# Minibinder edits against a Methylobacteriaceae PRC-barrel protein

The target is a PRC-barrel domain-containing protein from Methylobacteriaceae.

Target sequence: MSDAHMTSAPSHPFIESSRVEGTAVYDANGKQIGVIKRLVIEKVNGNVAYAVTSFRKFIGGSSESHTIPWSYLHYDLGLQGYRTNITEEQLHNAPEFSRRDDHLISGQEWELLAEYYAGPL

Starting binder sequence: SEEELRRELLETEPIRDLRRHLARAPDDDYFREAAIRLLRAALYEATFNENPEERRLAFEAAREIIEENLEKRGIDDPELAERVEALIREYEAQ

Co-folded model of the target and the binder:
């Protein structure tokens, strides 16, 4: 078969980090709620720890940055972007350090953030 | 003034990201994919602005960056141009 006629490639398990930047984030209903700004990678093991994302503020009509553990962002082929079940309440109540755009969080802050999003509420 | 607002809009993060990725695109395939992806991001963020004139200027800024970089690279791609305009129309309808 000639690949020149395919309008979309089959699912590919890898994506370049530069192509993750600017990718849309969607809620469980498929509504765009944000955009990925950048990835933060664990220096020693090479894993993606979290994404810094832009979400629409629900008050004030501007955007707000959030540090989101990577495990809560799931690529959706149909949307060609990342879905999350993170709720407005979880974002609003997230630790203050996770809402600063220019803050590279520490290892201790990372552990607190991971526990926050993994918790029962 | 409108000219001052245009200059400020060109320095916003989504517009800077679009410009950076297109200027540094390693090949035309990356360029085409990045143009659409980052245009969508810029258009989406522009919808946060309640001022219709500022939204229009942001949409124009994003379009101009893509057109400028297409010209610089010598890319003649009518299909990409159509996708750009269709995406802008989608966000203008909101």
């Amino acid at each position: 078969m000639s690949d020149a006629h395919m309008t979309s490639a089959p699912s590919h398990p890898f994506i370049e980090s530069s192509r993750v930047e600017g990718t849309a984030v969607y809620d469980a209903n498929g509504k765009q709620i944000g955009v990925i700004k950048r990835l933060v990678i664990e220096k020693v093991n090479g894993n993606v720890a979290y994404a810094v994302t832009s979400f629409r503020k629900f008050i004030g009509g501007s955007s707000e940055s959030h540090t989101i553990p990577w495990s809560y962002l799931h690529y959706d082929l149909g949307l060609q972007g990342y879905r999350t079940n993170i709720t407005e309440e979880q974002l609003h109540n997230a630790p203050e350090f996770s809402r600063r755009d220019d803050h590279l969080i520490s290892g201790q802050e990372w552990e607190l953030l991971a526990e926050y999003y993994a918790g029962p509420l | 003034s409108e000219e001052e607002l245009r200059r400020e809009l060109l320095e916003t993060e989504p517009i800077r990201d679009l410009r950076r990725h297109l200027a540094r695109a390693p090949d035309d395939d990356y360029f085409r994919e990045a143009a659409i992806r980052l245009l969508r991001a810029a258009l989406y963020e522009a919808t946060f602005n309640e001022n219709p004139e500022e939204r229009r200027l942001a949409f124009e800024a994003a379009r101009e960056i893509i057109e400028e970089n297409l010209e610089k690279r010598g890319i003649d791609d009518p299909e990409l141009a159509e996708r750009v305009e269709a995406l802008i129309r989608e966000y203008e309808a909101q």

All structures and changes in binding described here are computed predictions, not measurements.

## 1. D29A

The first variant removes the acidic side chain of binder D29, a helix 3 residue with no steady target contact. It comes out behind the starting design in the prediction and cannot be placed reliably on the target. Contacts do not explain this, although the negative charge may contribute at a distance. The starting sequence remains the working design.

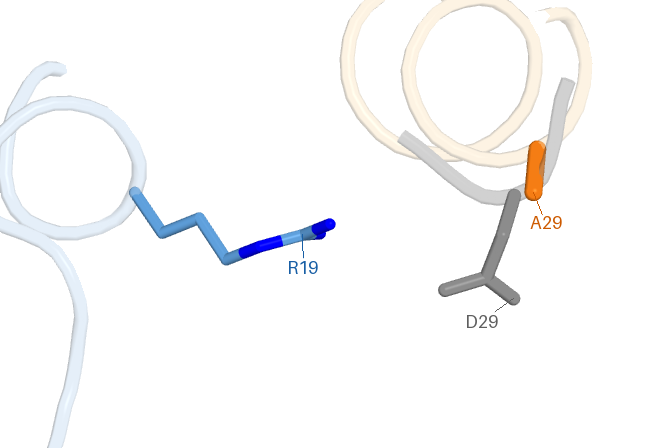
D29A near target R19, with the old side chain in gray, the new one in orange and the target in blue. Only one of the repeated predictions is pictured each time, with dashes for its possible hydrogen bonds; only those that persist from model to model count as bonds in the text.

## 2. R37T

Binder R37, in helix 3, hydrogen-bonds to the backbone of target R19 and E21 and lies against R19, G22 and T23. With threonine in its place, predicted affinity falls sharply and no dependable pose emerges. The short, branched side chain probably cannot reach that backbone. R37 is retained.

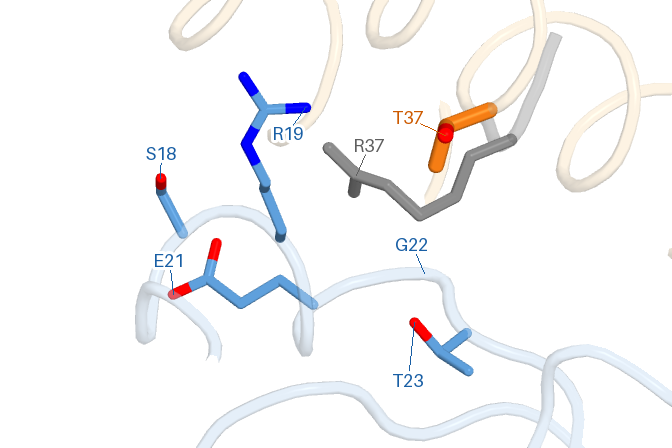
R37T, overlaid on the earlier design's pose, with target S18, R19, E21, G22 and T23.

## 3. Y44L

Leucine replaces binder Y44 in helix 3, which covers target Q32, I33, G34 and V35 and hydrogen-bonds to the I33 backbone. The modelled interface deteriorates severely, leaving the binder's position uncertain. Glycine leaves a strand's backbone exposed, so the surface around target G34 likely suits a broad, flat ring better than a branched chain. The edit is discarded.

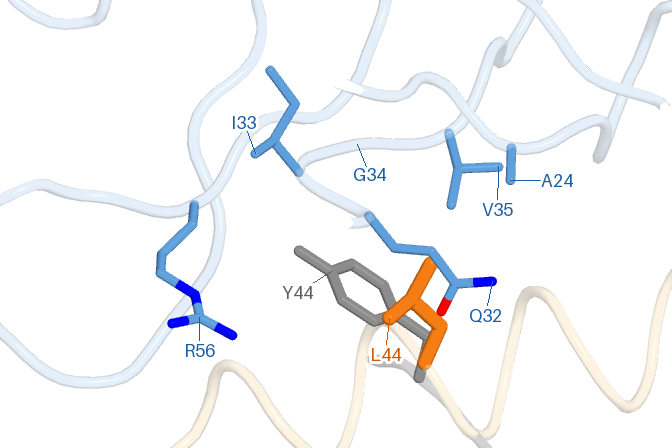
Y44L with target A24, Q32 to V35 and R56.

## 4. E13D and Y30L

Binder E13, in helix 2, forms a salt bridge with target K37 and sits near the like-charged target D101. Binder Y30, in helix 3, hydrogen-bonds to target S18 and rests on S18 and R19. Changing them to aspartate and leucine is expected to hurt substantially, and the complex is poorly defined. A shorter acid or the missing phenol ring could be responsible. Neither edit is kept.

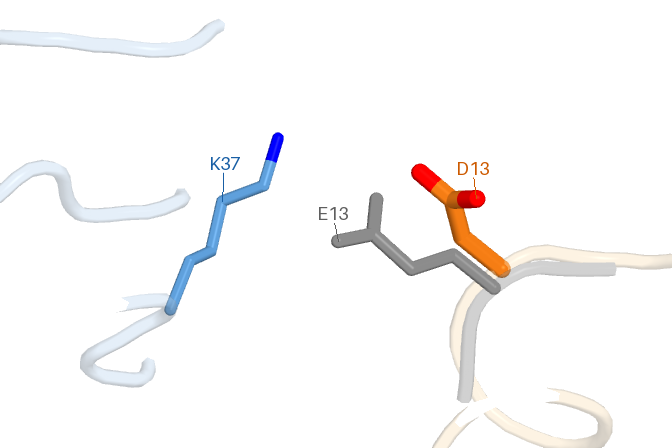
E13D beside target K37, with the variant overlaid on the earlier design's pose.

## 5. R37Q

Glutamine, polar but uncharged, replaces the binder arginine that bonds to the backbone of target R19 and E21. This variant is predicted to bind far more weakly and has no trustworthy pose. An amide can donate hydrogen bonds, but apparently cannot substitute for arginine's reach and charged guanidinium group. The working design is unchanged.

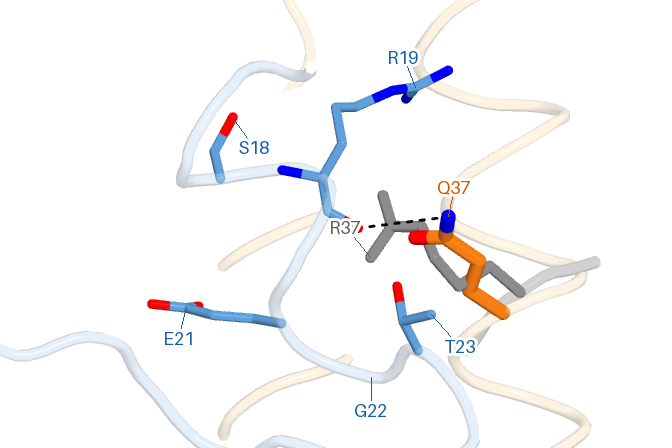
R37Q with target S18, R19, E21, G22 and T23.

## 6. E13D and H21T

Both edits lie in binder helix 2, where E13 pairs with target K37, and H21 leans on target S18 and hydrogen-bonds to target E21. The pair comes out far behind in the prediction, without a settled binding geometry, and is dropped. Both replacements may fall short of their partners. E13D is shared with variant 4, but neither variant isolates it.

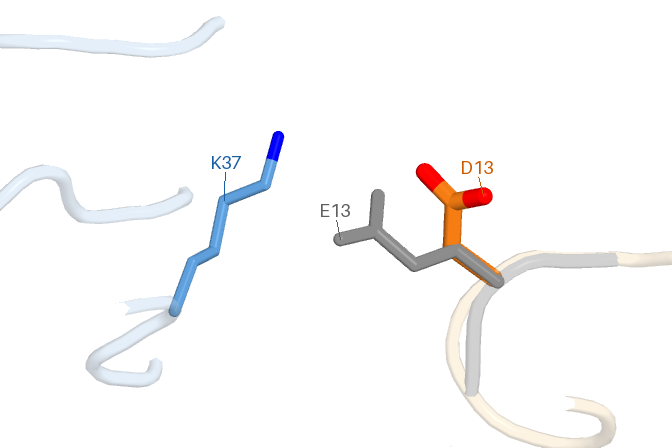
E13D and target K37, shown by superimposing the variant on the earlier design's pose.

## 7. Y30W

Tryptophan replaces binder Y30, which contacts target S18 and R19 and hydrogen-bonds to the serine. Predicted affinity falls steeply, and the binder's placement becomes unreliable. Aromatic character alone seems insufficient: the indole is bulkier and lacks tyrosine's hydroxyl. Y30 stays.

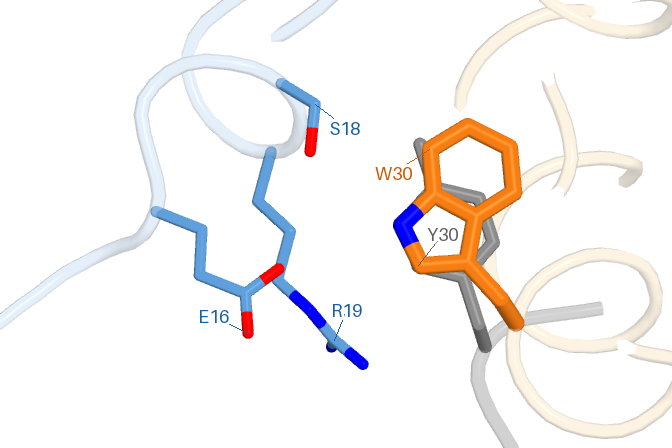
Y30W with target E16, S18 and R19.

## 8. Y44W

Tryptophan replaces binder Y44, which spans target Q32 to V35 and bonds to the I33 backbone. The modelled interface improves. W44 covers the same stretch without the hydrogen bond, suggesting that broad, flat packing matters more here than the hydroxyl. This variant becomes the working design.

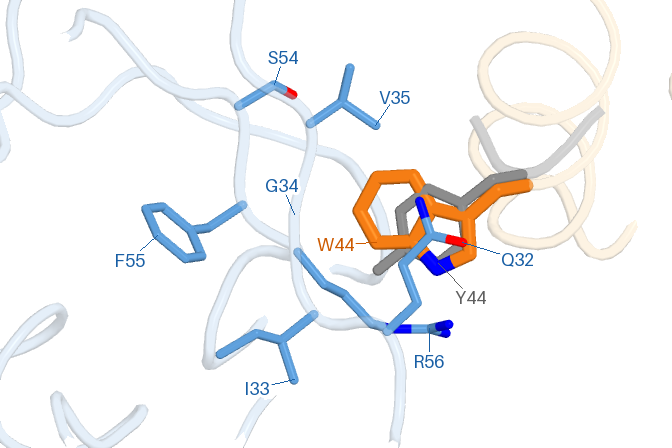
Y44W with target Q32 to V35 and S54 to R56.

## 9. W44F and F48S

Two rings on binder helix 3 are edited: W44, over target Q32 to V35, and F48, against target R56, S62 and S63. The variant is predicted to bind much more weakly. F44 keeps the tryptophan's partners and adds R56, while S48 only grazes R56, G61 and S62. Shrinking both neighbors probably removes too much buried surface, though their shares cannot be separated. Both edits are rejected.

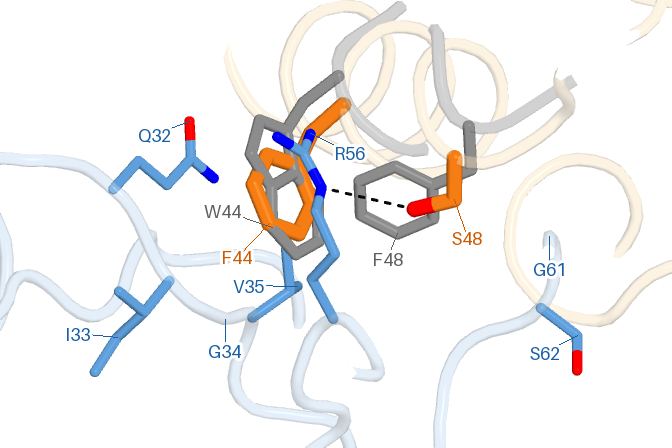
W44F and F48S with target Q32 to V35, R56, G61 and S62.

## 10. F48Y

This edit adds a hydroxyl to binder F48, which rests against target R56, S62 and S63. The modelled interface deteriorates markedly, and no reliable pose remains to show why. The longer, rigid side chain may crowd the target or bury its hydroxyl without a partner. The working design keeps F48.

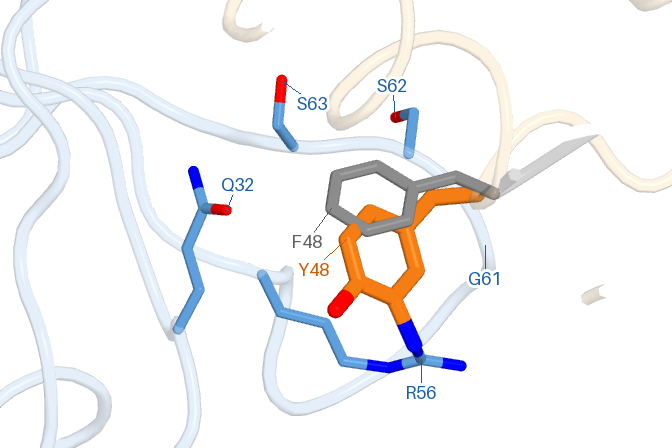
F48Y with target Q32, R56, G61, S62 and S63.

## 11. R37K and Y91D

In the working design, binder R37 bonds to the backbone of target S18 and E21 and lies along R19, G22 and T23. Binder Y91, in helix 5, only brushes target Q32. Replacing them with lysine and aspartate is expected to hurt greatly, and the binding mode is unresolved. Arginine's larger role makes R37K the likelier cause, but this pair cannot establish that. Neither edit carries forward.

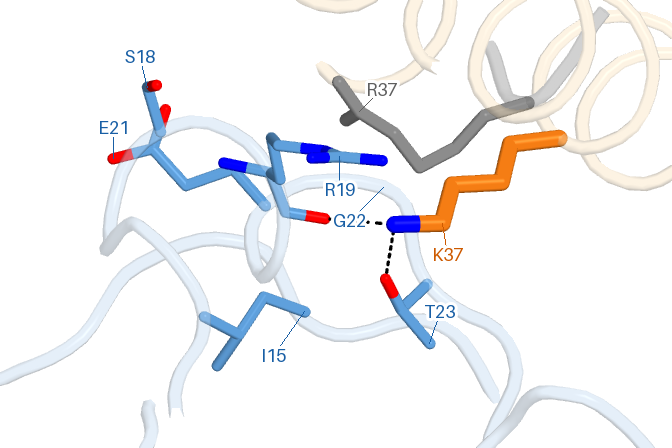
R37K with target I15, S18, R19, E21, G22 and T23.

## 12. F48Q

Glutamine replaces the binder phenylalanine that meets target R56, S62 and S63. Predicted affinity is essentially unchanged. Q48 still touches R56 and S62. Elsewhere, binder E13 gains a salt bridge to target R38, binder A41 meets target G22, and binder E50 meets target G61. A flexible polar chain seems an adequate substitute for the ring on this polar surface, but the edit is not adopted here.

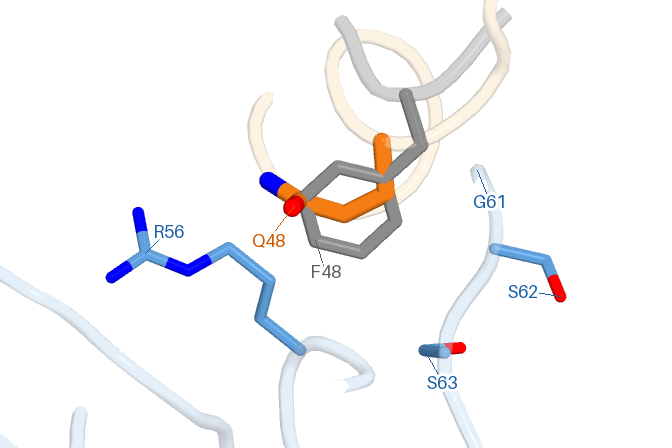
F48Q with target R56, G61, S62 and S63.

## 13. H21K

Lysine replaces binder H21, which contacts target S18 and hydrogen-bonds to target E21. The variant comes out behind in the prediction. K21 forms a salt bridge with E21, and binder W44 gains contact with target S54. However, binder E13 and R20 lose their salt bridges to target K37 and E21, and neither K21 nor binder Y30 packs against S18. Lysine may compete with R20 for the same acid while giving up the ring's packing. H21 is retained.

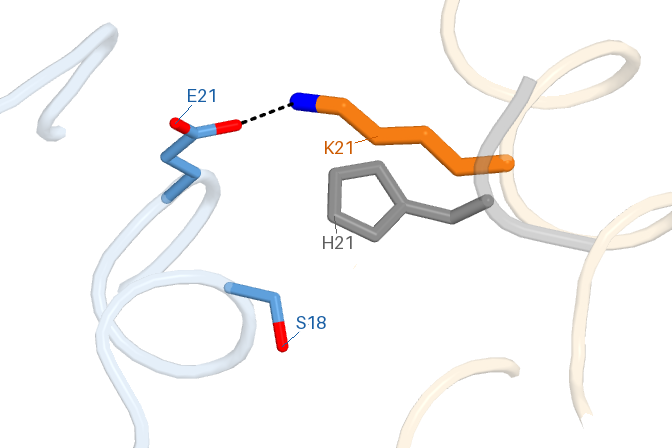
H21K with target S18 and E21.

## 14. Y30N and E45Y

Both edits fall in binder helix 3, where Y30 engages target S18 and R19 and E45 hydrogen-bonds to target S63. Predicted affinity falls a long way. N30 makes only glancing contact with R19, while Y45 bonds to target S54. Binder R20 loses its salt bridge, binder R37 loses its S18 and G22 contacts, and binder D17 approaches the like-charged target E21. New contacts from binder E13 to target R38 and binder L18 to target G22 evidently do not compensate. Neither edit can be singled out, and both are dropped.

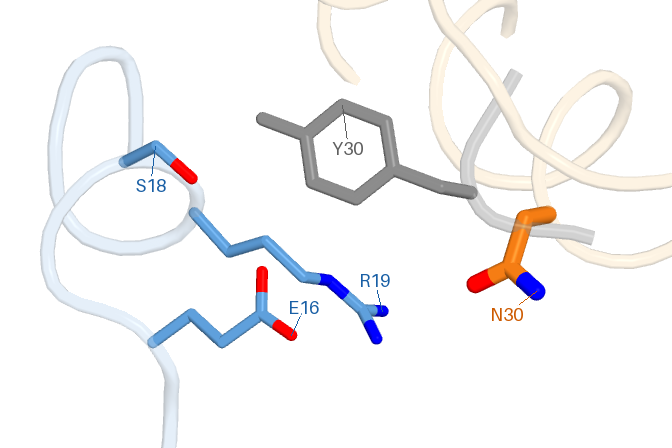
Y30N with target E16, S18 and R19.

## 15. R37K

Lysine alone now replaces binder R37, the partner of the target's S18 and E21 backbone. The variant is predicted to bind far more weakly, with no credible pose, so this edit could account for the result of variant 11. Positive charge is apparently not enough. Arginine's flat guanidinium can bridge backbone carbonyls in a way that lysine, glutamine and threonine probably cannot. R37 stays.

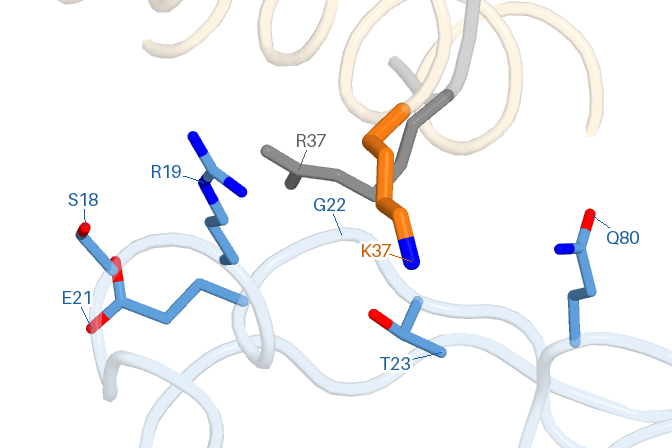
R37K with target S18, R19, E21, G22, T23 and Q80.

## 16. L38Q and F48Q

Glutamines replace two residues in binder helix 3: L38, which skims target E21 and G22, and F48, which contacts target R56, S62 and S63. The variant comes out ahead in the prediction. Q38 hydrogen-bonds to the E21 backbone, and Q48 rests on S62. Binder A41 gains contact with target G22, while binder R37 leaves target T23. Because F48Q alone was neutral, the new bond from Q38 is the likely source of the gain, although L38Q is not tested separately. Both edits enter the working design.

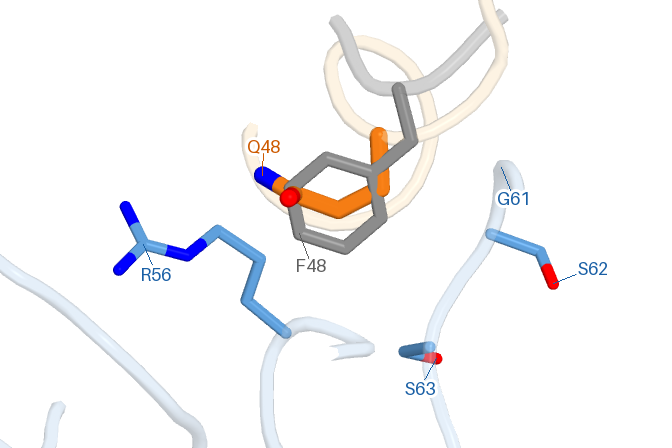
F48Q, one of the paired edits, with target R56, G61, S62 and S63.

## 17. D29E

Glutamate lengthens binder D29, which has no persistent target partner, by one methylene group. Predicted affinity rises. E29 forms a salt bridge with target R19, which the extra length probably brings within reach. An attraction to R19 would also fit the earlier loss with uncharged alanine. The working design takes up E29.

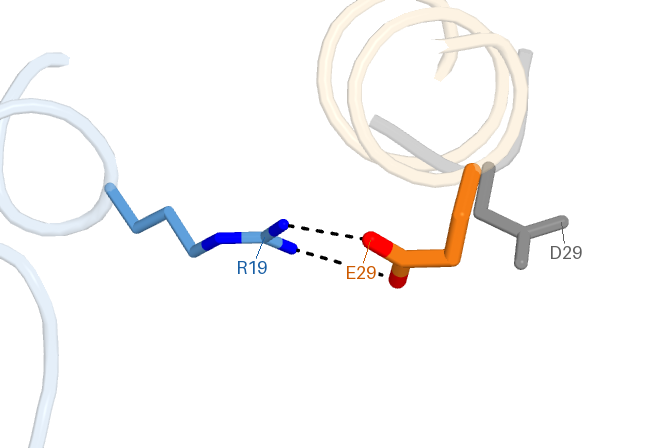
D29E beside target R19.

## 18. L39T

Threonine replaces binder L39, a helix 3 residue with no lasting target contact. The prediction shows no appreciable change. T39 also stays clear of the target, which probably explains the tolerance. The working design keeps L39.

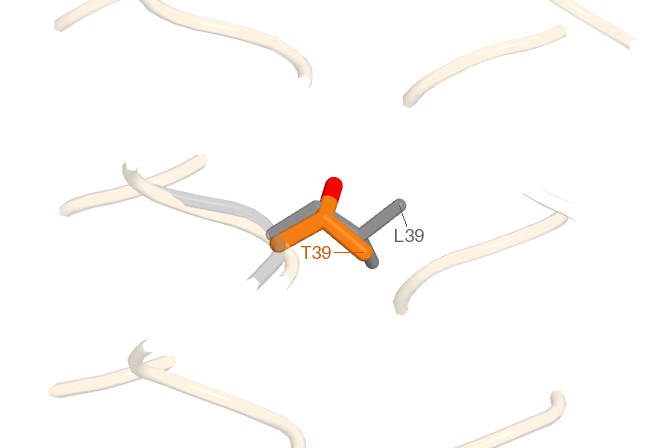
L39T, with no target residue close enough to be drawn.

## 19. T47S and K72R

These conservative edits affect binder T47 in helix 3 and K72 in helix 4, neither of which steadily touches the target. The variant comes out level in the prediction. Neither new residue engages the target, and the salt bridge between binder E13 and target R38 disappears without evident cost. The edits are not kept.

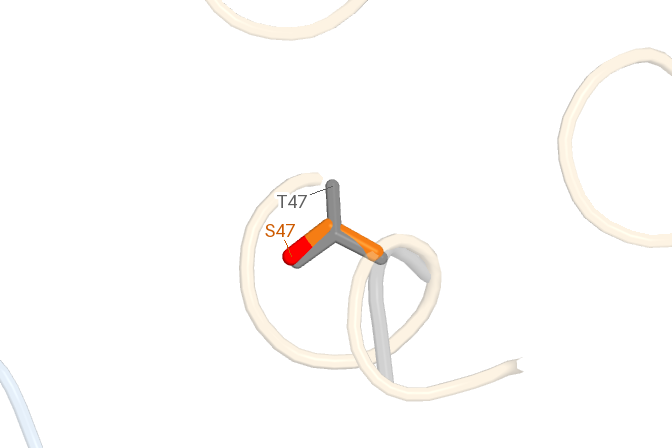
T47S, with no target residue near enough to be shown.

## Final design

The best design is variant 17, which carries D29E, L38Q, Y44W and F48Q. It has a confidently modelled interface and is predicted to bind much more tightly than the starting design.

Final binder sequence: SEEELRRELLETEPIRDLRRHLARAPDDEYFREAAIRQLRAALWEATQNENPEERRLAFEAAREIIEENLEKRGIDDPELAERVEALIREYEAQ

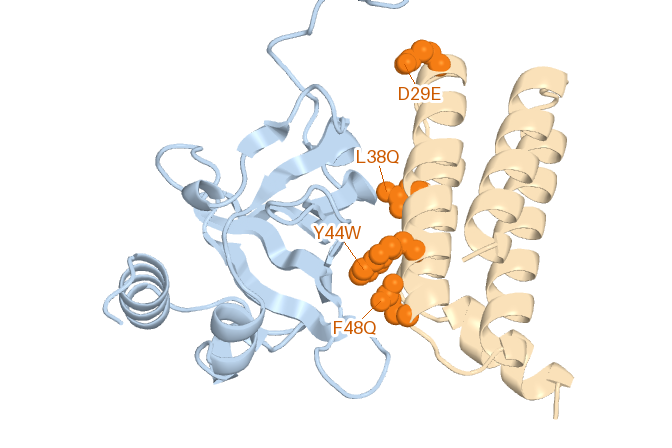
The final complex, with the target in pale blue, the binder in pale orange and the side chains that differ from the start as orange spheres.

## What the predictions favor

Binder helix 3 carries most of the modelled interface, notably through positions 30, 37 and 44. Around target S18 to G22, the predictions favor tyrosine at 30 and arginine at 37, which bonds to the target backbone. Glutamine at 38 adds another backbone hydrogen bond, and glutamate at 29 joins binder E33 in pairing with target R19.

Over target Q32 to V35, the predictions favor a large, flat ring at binder position 44. Tryptophan does best, and in the final model it also reaches target F55, R56 and S63. Nearby, binder E45 hydrogen-bonds to target S54 and S63. Position 48 accepts phenylalanine or glutamine beside target S62.

On binder helix 2, histidine at 21 is preferred to lysine, with R20 supplying the salt bridge to target E21. Binder E13 pairs with target K37 and R38, though its individual contribution is untested.

The predictions argue against lysine, glutamine or threonine at binder position 37, leucine at 44, tryptophan at 30, tyrosine at 48 and alanine at 29. Even conservative substitutions can carry a large predicted cost at closely fitted positions, whereas those tried at 39, 47 and 72, which lack steady target contacts, make little difference.